Researcher: What is the target?

Modeller: It is the sulfurtransferase TusA from Succinivibrionaceae. The site spans a strand near the start of the chain, the loop after it and one face of a helix.

Researcher: The target sequence is: MSTYQLDARTLRCPEPLMLLKAKMRTIAPGDTVELLSDDPVSARDVPAYCQFIGHILIATPSSEHPHRYVVQKKSS

The starting binder, a nanobody, is: QVQLVESGGGSAQPGGSLRLSCAVSGSISRDYILGWFRQAPGKQRELVARIFRPIGLINYADSVKGRFTISRDNGWNTVYLQSNSLKPEDSAVYYCNVRPLSSPRGWSGNYWGQGTQVTVSS

The two are predicted to dock like this:
């Protein structure tokens, strides 16, 4: 079980989501990606992607981690 | 550590073409953006074109769309900028850039080449 970081800060739609999707296709079930995105559109796009595909959205931005999303790849 | 070496700069007439190359060496993560930036005297450095590894997405500045083409070899060891229909306002120092997208803990930042001069006569 591995954790990957993907730093997409300063990038804008559709770039952060495209990068996240591409990384998710290459990792194993149960692996996680920490996406850093300061694009306001990511707050809509990342949860929607996870819901559509079935990936687990573990974390969204908070005061301690203002640009961080953590997504876990579904088992199947 | 990443090293970037630009070449292919020089002088051109308006309407002419130049092909810039950037040799990329050193240790790079697999997710990064390769880009060309330029800076004319008295102006801020600006993005000209960039290509995202591995997704292949390409962005161009509006001022060069339809005239400039970014490309790379199959191994991502060289990135090119084919600069056609050159104008005097394209005169600048052109810089190659690598921006890592996946970084080890503690550092993320840009790598820059030394630049290559492009001069288009007025």
């Amino acid at each position: 079980m591995s954790t990957y970081q993907l730093d997409a800060r300063t990038l804008r739609c559709p770039e952060p989501l495209m990068l996240l999707k591409a990384k998710m296709r290459t990792i194993a079930p149960g692996d996680t990606v920490e996406l850093l995105s300061d694009d306001p559109v990511s707050a809509r796009d990342v949860p929607a992607y996870c819901q559509f595909i079935g990936h687990i959205l573990i974390a969204t931005p908070s005061s301690e981690h203002p640009h961080r999303y953590v997504v876990q790849k579904k088992s199947s | 550590q990443v090293q970037l070496v630009e070449s292919g700069g020089g002088s051109a007439q308006p309407g002419g073409s130049l092909r810039l190359s950037c040799a990329v060496s050193g240790s790079i993560s697999r997710d990064y953006i390769l880009g060309w930036f330029r800076q004319a005297p008295g102006k801020q450095r600006e993005l000209v074109a960039r290509i995202f590894r591995p997704i292949g997405l390409i962005n161009y500045a509006d001022s060069v769309k339809g005239r400039f083409t970014i490309s790379r070899d199959n191994g991502w060891n060289t990135v090119y900028l084919q600069s056609n229909s050159l104008k005097p306002e394209d005169s600048a120092v052109y810089y190659c850039n690598v921006r890592p997208l996946s970084s080890p803990r503690g550092w993320s930042g840009n790598y820059w080449g030394q630049g290559t001069q492009v001069t288009v006569s007025s």

How should I read what follows?

Modeller: Every structure and binding effect here is a prediction and may be mistaken. Numbering is sequential along each chain, without an antibody scheme. Mutations are always in the binder, and each candidate is built on and compared with the template, the best design so far.

Researcher: The first candidate combines Leu57 to Tyr with Arg99 to Asn. Leu57, in CDR2, rests against target Glu15. Arg99, in CDR3, hydrogen-bonds to target Thr10 and the backbone of Asp7 and Arg9. What happens?

Modeller: Predicted affinity decreases, and no reliable pose emerges. Asparagine may be too short to reach the target's loop, but the tyrosine could also be responsible.

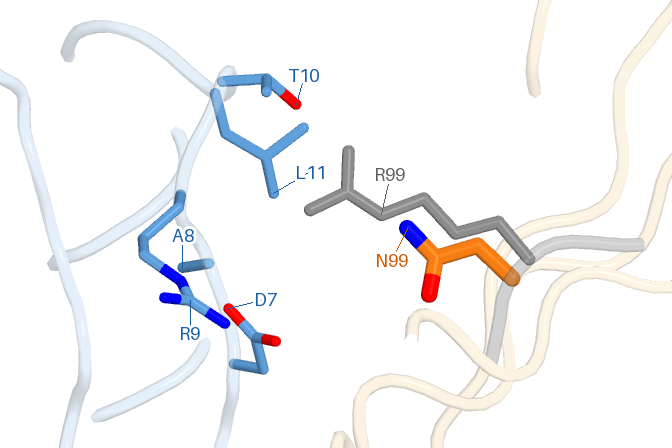
Arg99 to Asn beside target Asp7 to Leu11, with the old side chain gray, the new one orange and target residues blue. Throughout, dashed lines are the polar contacts of just the one model drawn; a bond that most other predictions lack is treated as absent in the text.

Researcher: What about Phe52 to Lys? This CDR2 ring lies against target Leu11, Glu15 and Leu19.

Modeller: The candidate ranks far worse and cannot be placed with confidence. Despite the nearby glutamate, burying a charge between leucines is probably costly.

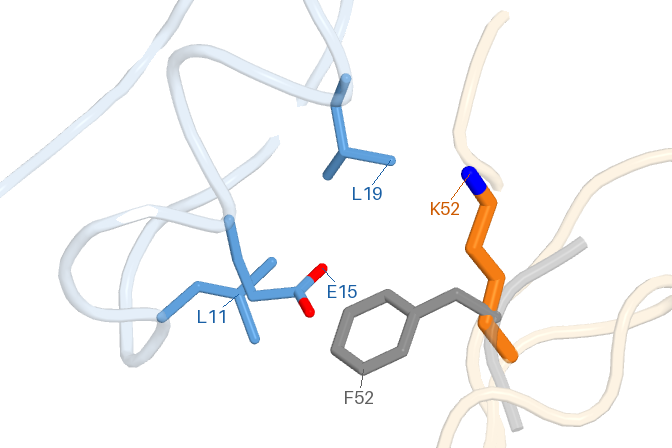
Phe52 to Lys, with target Leu11, Glu15 and Leu19.

Researcher: Ile33, in CDR1, contacts target Leu11. How does Ile33 to Met fare?

Modeller: Predicted affinity falls sharply, and the pose is uncertain. Both residues are hydrophobic, so isoleucine's compact, branched shape may be what matters.

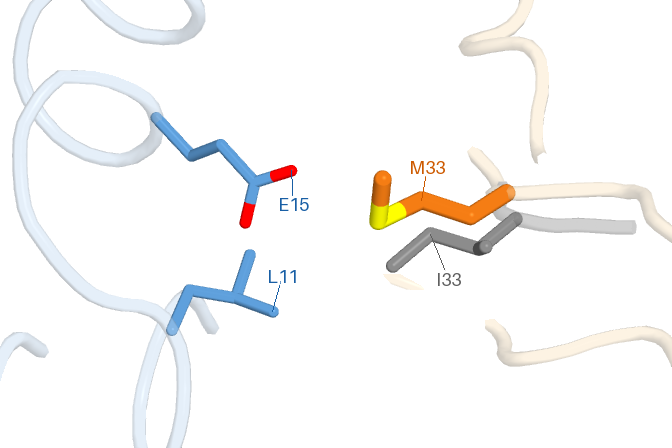
Ile33 to Met, with target Leu11 and Glu15.

Researcher: Next are Asn59 to Pro and Leu101 to Val. Asn59, in CDR2, grazes target Glu15. Leu101, in CDR3, touches target Leu19 and makes a backbone-to-backbone hydrogen bond with target Asp7.

Modeller: The pair comes out behind in the prediction, with no dependable pose. Proline could distort the binder's backbone, or valine could fall short of the target's leucine.

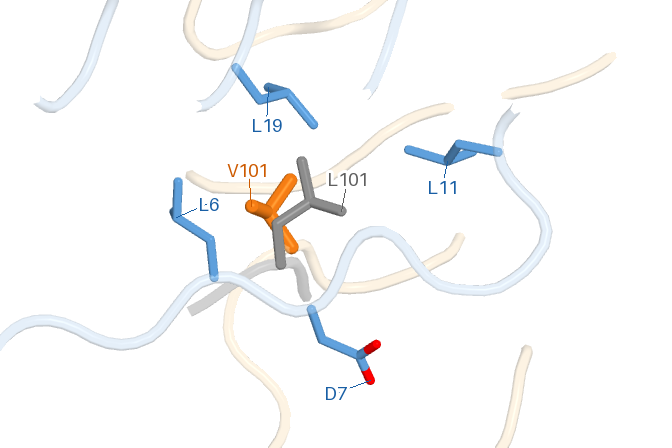
Leu101 to Val, with target Leu6, Asp7, Leu11 and Leu19.

Researcher: And Phe52 to Arg with Asn59 to Arg, replacing that ring between the target's leucines and the light contact with its Glu15?

Modeller: This is expected to be a much weaker binder, and its placement is unresolved. That fits position 52 disfavoring charge, though Arg59 may contribute.

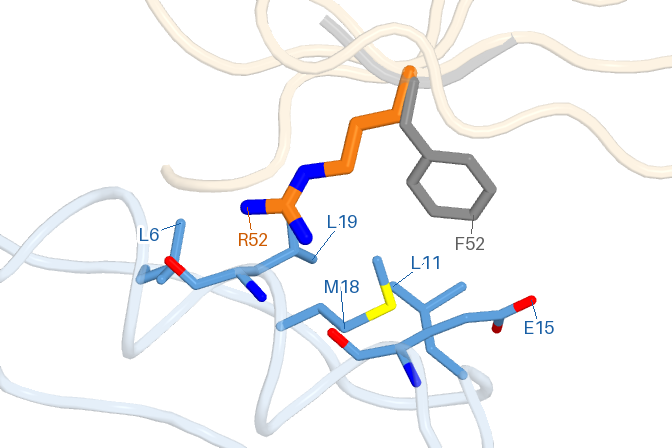
Phe52 to Arg, laid onto the template's pose, with target Leu6, Leu11, Glu15, Met18 and Leu19.

Researcher: Ser102, in CDR3, hydrogen-bonds to the backbone of target Gln5. What does Ser102 to Ile do?

Modeller: Predicted affinity rises, and this becomes the template. Ile102 settles against target Leu6, while binder Pro54 gains contact with target Leu19. Covering nonpolar surface seems worth more than the lost hydrogen bond, for which water can compete.

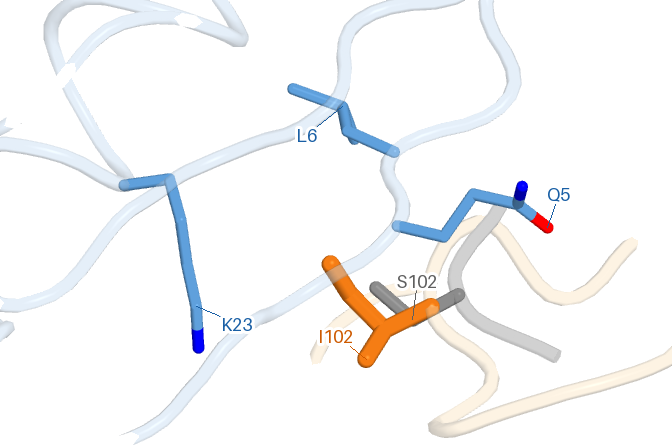
Ser102 to Ile, with target Gln5, Leu6 and Lys23.

Researcher: Now take Arg99 to Ser with Leu101 to Phe. The arginine bonds to the target's loop, and the leucine meets its Asp7 and Leu19.

Modeller: They rank far worse, without a trustworthy pose. Serine probably cannot span the arginine's bonds, and phenylalanine may crowd the site, but the effects cannot be separated.

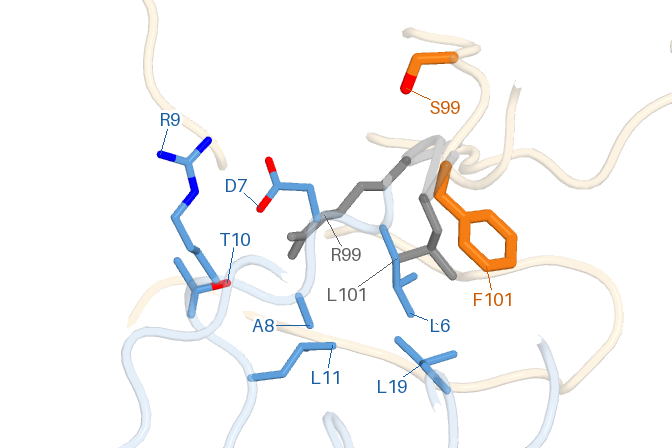
Arg99 to Ser and Leu101 to Phe, with target Leu6 to Leu11 and Leu19.

Researcher: In this template, Leu57 only brushes target Glu15. What about Leu57 to Arg?

Modeller: Predicted affinity increases, so the mutation is carried forward. Arg57 lies along target Pro14 and Glu15 and forms a salt bridge with that glutamate. Its long chain likely supplies packing while bringing a positive charge within reach of the acid.

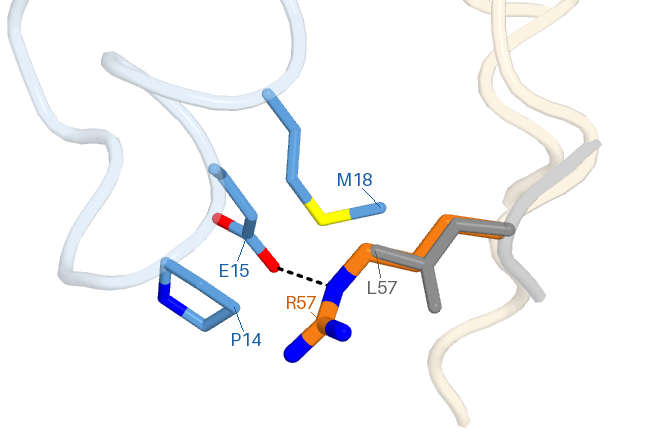
Leu57 to Arg, with target Pro14, Glu15 and Met18.

Researcher: Pro104, in CDR3, makes faint contact with target Gln5. How does Pro104 to Leu compare?

Modeller: It comes out far behind in the prediction, with no convincing pose. So light a contact does not explain this; perhaps proline's rigidity supports the loop in this template.

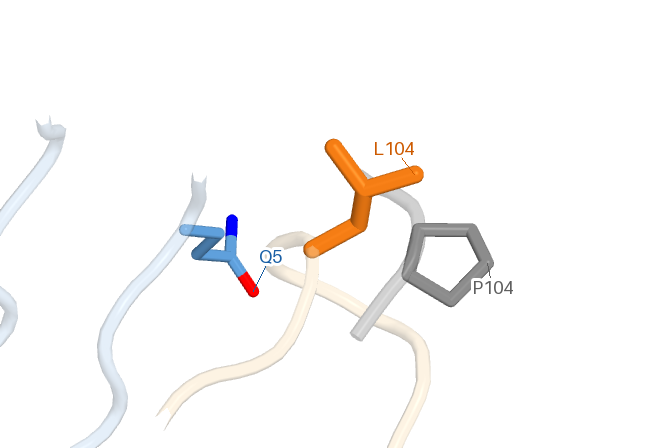
Pro104 to Leu, laid onto the template's pose, with target Gln5.

Researcher: Ile102 now sits against target Leu6 and Lys23. What follows from Ile102 to Arg?

Modeller: A steep fall in predicted affinity, and an uncertain pose. Arginine plausibly disrupts the nonpolar contact and is repelled by the target's lysine.

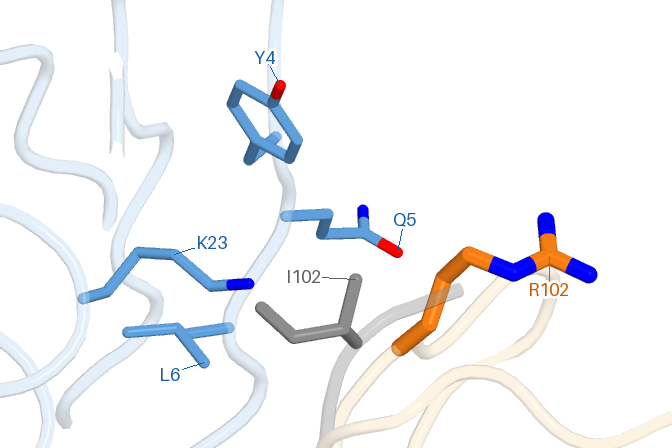
Ile102 to Arg, with target Tyr4, Gln5, Leu6 and Lys23.

Researcher: Consider Arg50 to Leu with Phe52 to Ile. Arg50, in CDR2, forms a salt bridge with target Glu15, and Phe52 covers target Leu11, Glu15 and Leu19.

Modeller: The result is expected to be a far weaker binder, with no settled pose. Losing the salt bridge is a plausible cause, but this candidate cannot separate that from losing the ring.

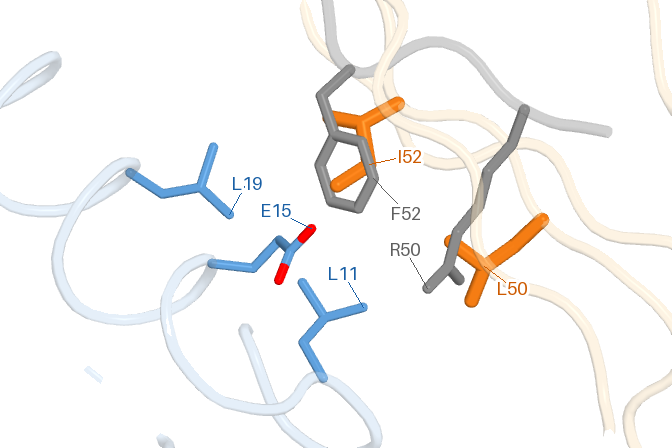
Arg50 to Leu and Phe52 to Ile, with target Leu11, Glu15 and Leu19.

Researcher: Gly106, in CDR3, scarcely reaches target Gln5. What about Gly106 to Ser?

Modeller: Predicted affinity decreases greatly, and the binder has no clear placement. The contacts offer little explanation, though glycine permits backbone angles that serine adopts less readily.

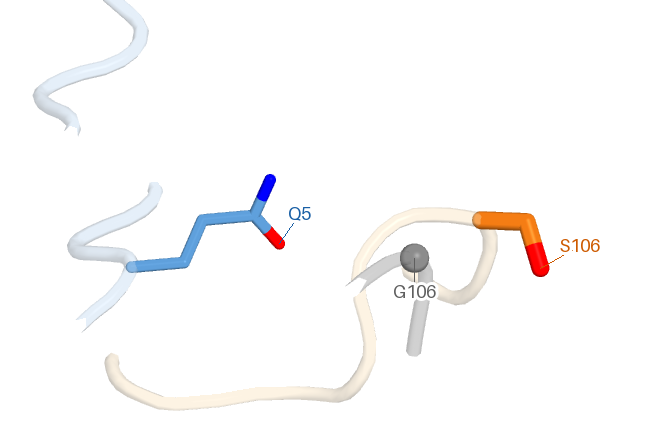
Gly106 to Ser, with target Gln5.

Researcher: Suppose we go back with Ile102 to Ser, replacing the side chain that lies on target Leu6 and Lys23?

Modeller: That ranks worse. The hydrogen bond to target Gln5's backbone returns, but the isoleucine's packing goes, as does binder Pro54's contact with target Leu19. This supports a preference for nonpolar bulk here.

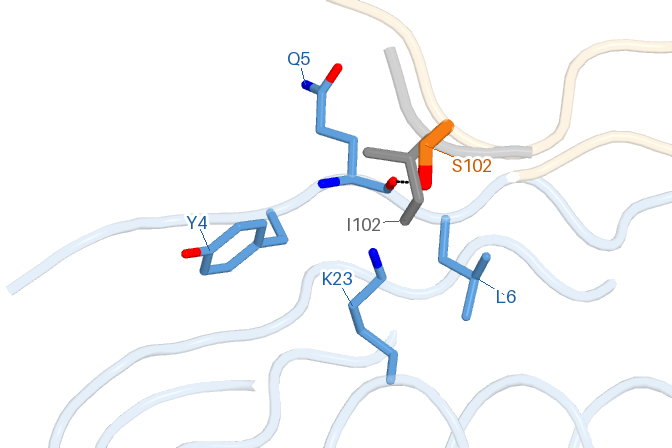
Ile102 to Ser, with target Tyr4, Gln5, Leu6 and Lys23.

Researcher: And Ile102 to Met, at the same spot against target Leu6 and Lys23?

Modeller: Predicted affinity is essentially unchanged, so the template keeps isoleucine. Met102 still touches target Lys23 and trades Leu6 for Tyr4. This position seems to accept more than one hydrophobic shape.

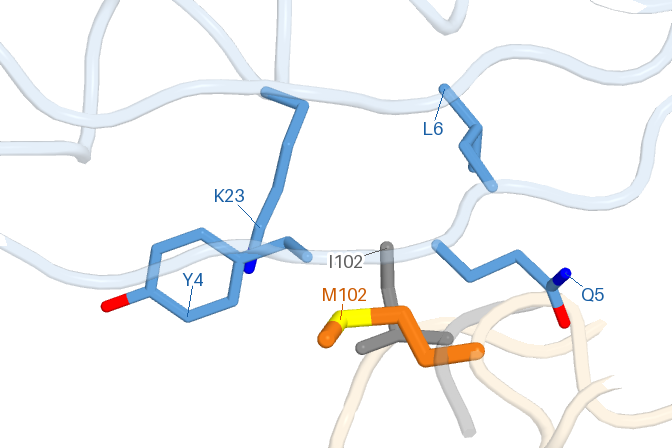
Ile102 to Met, with target Tyr4, Gln5, Leu6 and Lys23.

Researcher: Next, Asp31 to Met accompanies Phe52 to Ile. Asp31, in CDR1, has a salt bridge with target Lys23, while Phe52 still contacts target Leu11, Glu15 and Leu19.

Modeller: The candidate comes out far ahead in the prediction and becomes the template. Met31 packs against target Leu19 and Lys23, and Ile52 keeps the ring's partners. Binder Ile55 gains contact with target Glu15, while binder Pro54 leaves target Leu19. Nonpolar packing may outweigh the salt bridge, though neither mutation can be credited alone. Since Ile52 is acceptable here, Arg50 to Leu looks the likelier cause of the earlier pair's setback.

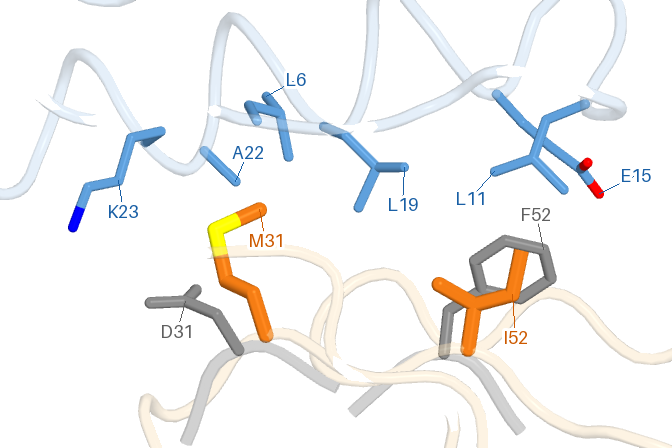
Asp31 to Met and Phe52 to Ile, with target Leu6, Leu11, Glu15, Leu19, Ala22 and Lys23.

Researcher: Pro104 has no lasting target contact in this template. What does Pro104 to Leu do now?

Modeller: It ranks about level, and proline stays. Leu104 reaches target Tyr4 without evident benefit. The same mutation was very costly before, so its effect appears to depend on the rest of the interface.

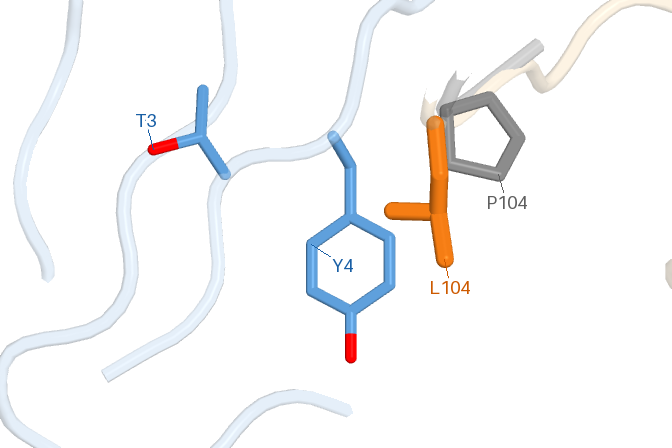
Pro104 to Leu, with target Thr3 and Tyr4.

Researcher: Ile52 is nestled against target Leu11, Glu15 and Leu19. How about Ile52 to Trp?

Modeller: Predicted affinity falls a long way, leaving no credible pose. Tryptophan is probably too large for a space that accommodates isoleucine or phenylalanine.

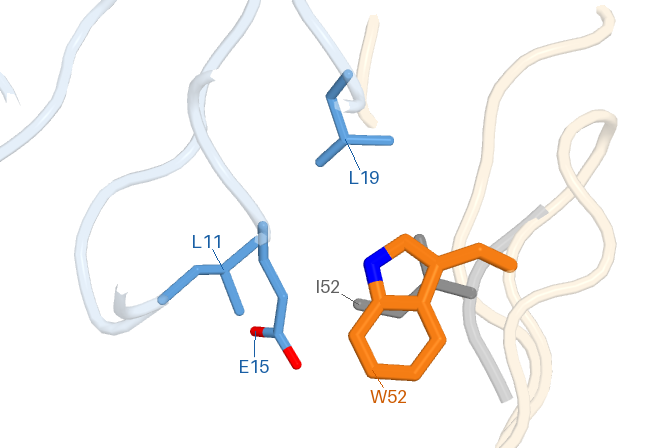
Ile52 to Trp, with target Leu11, Glu15 and Leu19.

Researcher: What if Pro104 to Leu comes with Arg105 to Gly? Neither CDR3 residue touches the target consistently.

Modeller: That is expected to be a weaker binder. Leu104 again meets target Tyr4, Gly105 makes no stable contact, and binder Ser103 gains a hydrogen bond to target Gln5. Leu104 alone made little difference, which points to the glycine. The contacts do not explain the loss, but the loop may become too flexible.

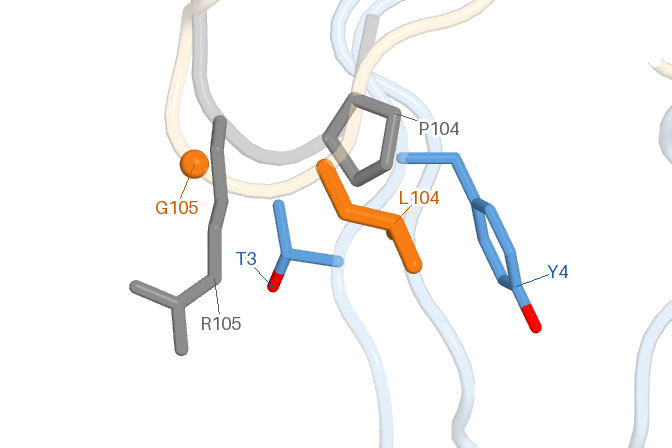
Pro104 to Leu and Arg105 to Gly, with target Thr3 and Tyr4.

Researcher: Which design is best overall?

Modeller: The one carrying Asp31 to Met, Phe52 to Ile, Leu57 to Arg and Ser102 to Ile. It ranks far better than the start, and its interface is modelled with confidence.

Its sequence is: QVQLVESGGGSAQPGGSLRLSCAVSGSISRMYILGWFRQAPGKQRELVARIIRPIGRINYADSVKGRFTISRDNGWNTVYLQSNSLKPEDSAVYYCNVRPLISPRGWSGNYWGQGTQVTVSS

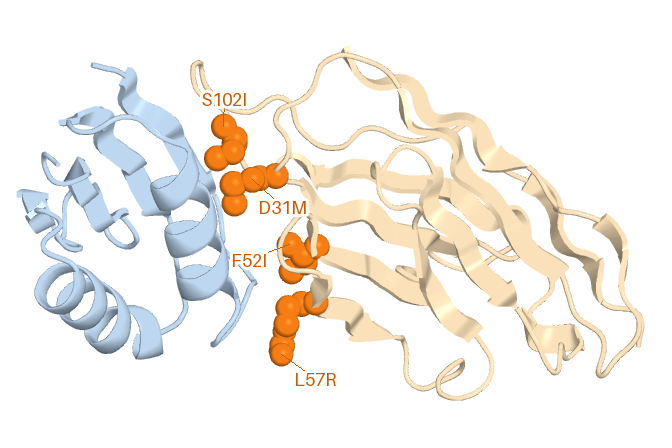
The final complex, with the target pale blue, the binder pale orange and side chains that differ from the start as orange spheres.

Researcher: So what does this target want from a binder?

Modeller: The predictions favor a close-fitting hydrophobic core with polar anchors around it. Binder Ile33, Ile52, Ile55 and Leu101 cover the patch formed by target Leu11, Met18 and Leu19. Met31 extends that cover toward target Lys23, and isoleucine or methionine suits binder position 102 beside the same lysine.

For the anchors, they favor binder Arg50 and Arg57 pairing with target Glu15. Binder Arg99 bonds to target Thr10 and the backbone of Arg9, and binder Leu101 makes a backbone bond to target Asp7. Positions 50, 99 and 101 change only in paired mutations, so their individual importance is less certain.

In the binder, the predictions argue against positive charge at 52 or 102, tryptophan at 52 and methionine at 33. They also favor leaving Pro104, Arg105 and Gly106 alone, since residues that hardly meet the target may still shape the loop that does.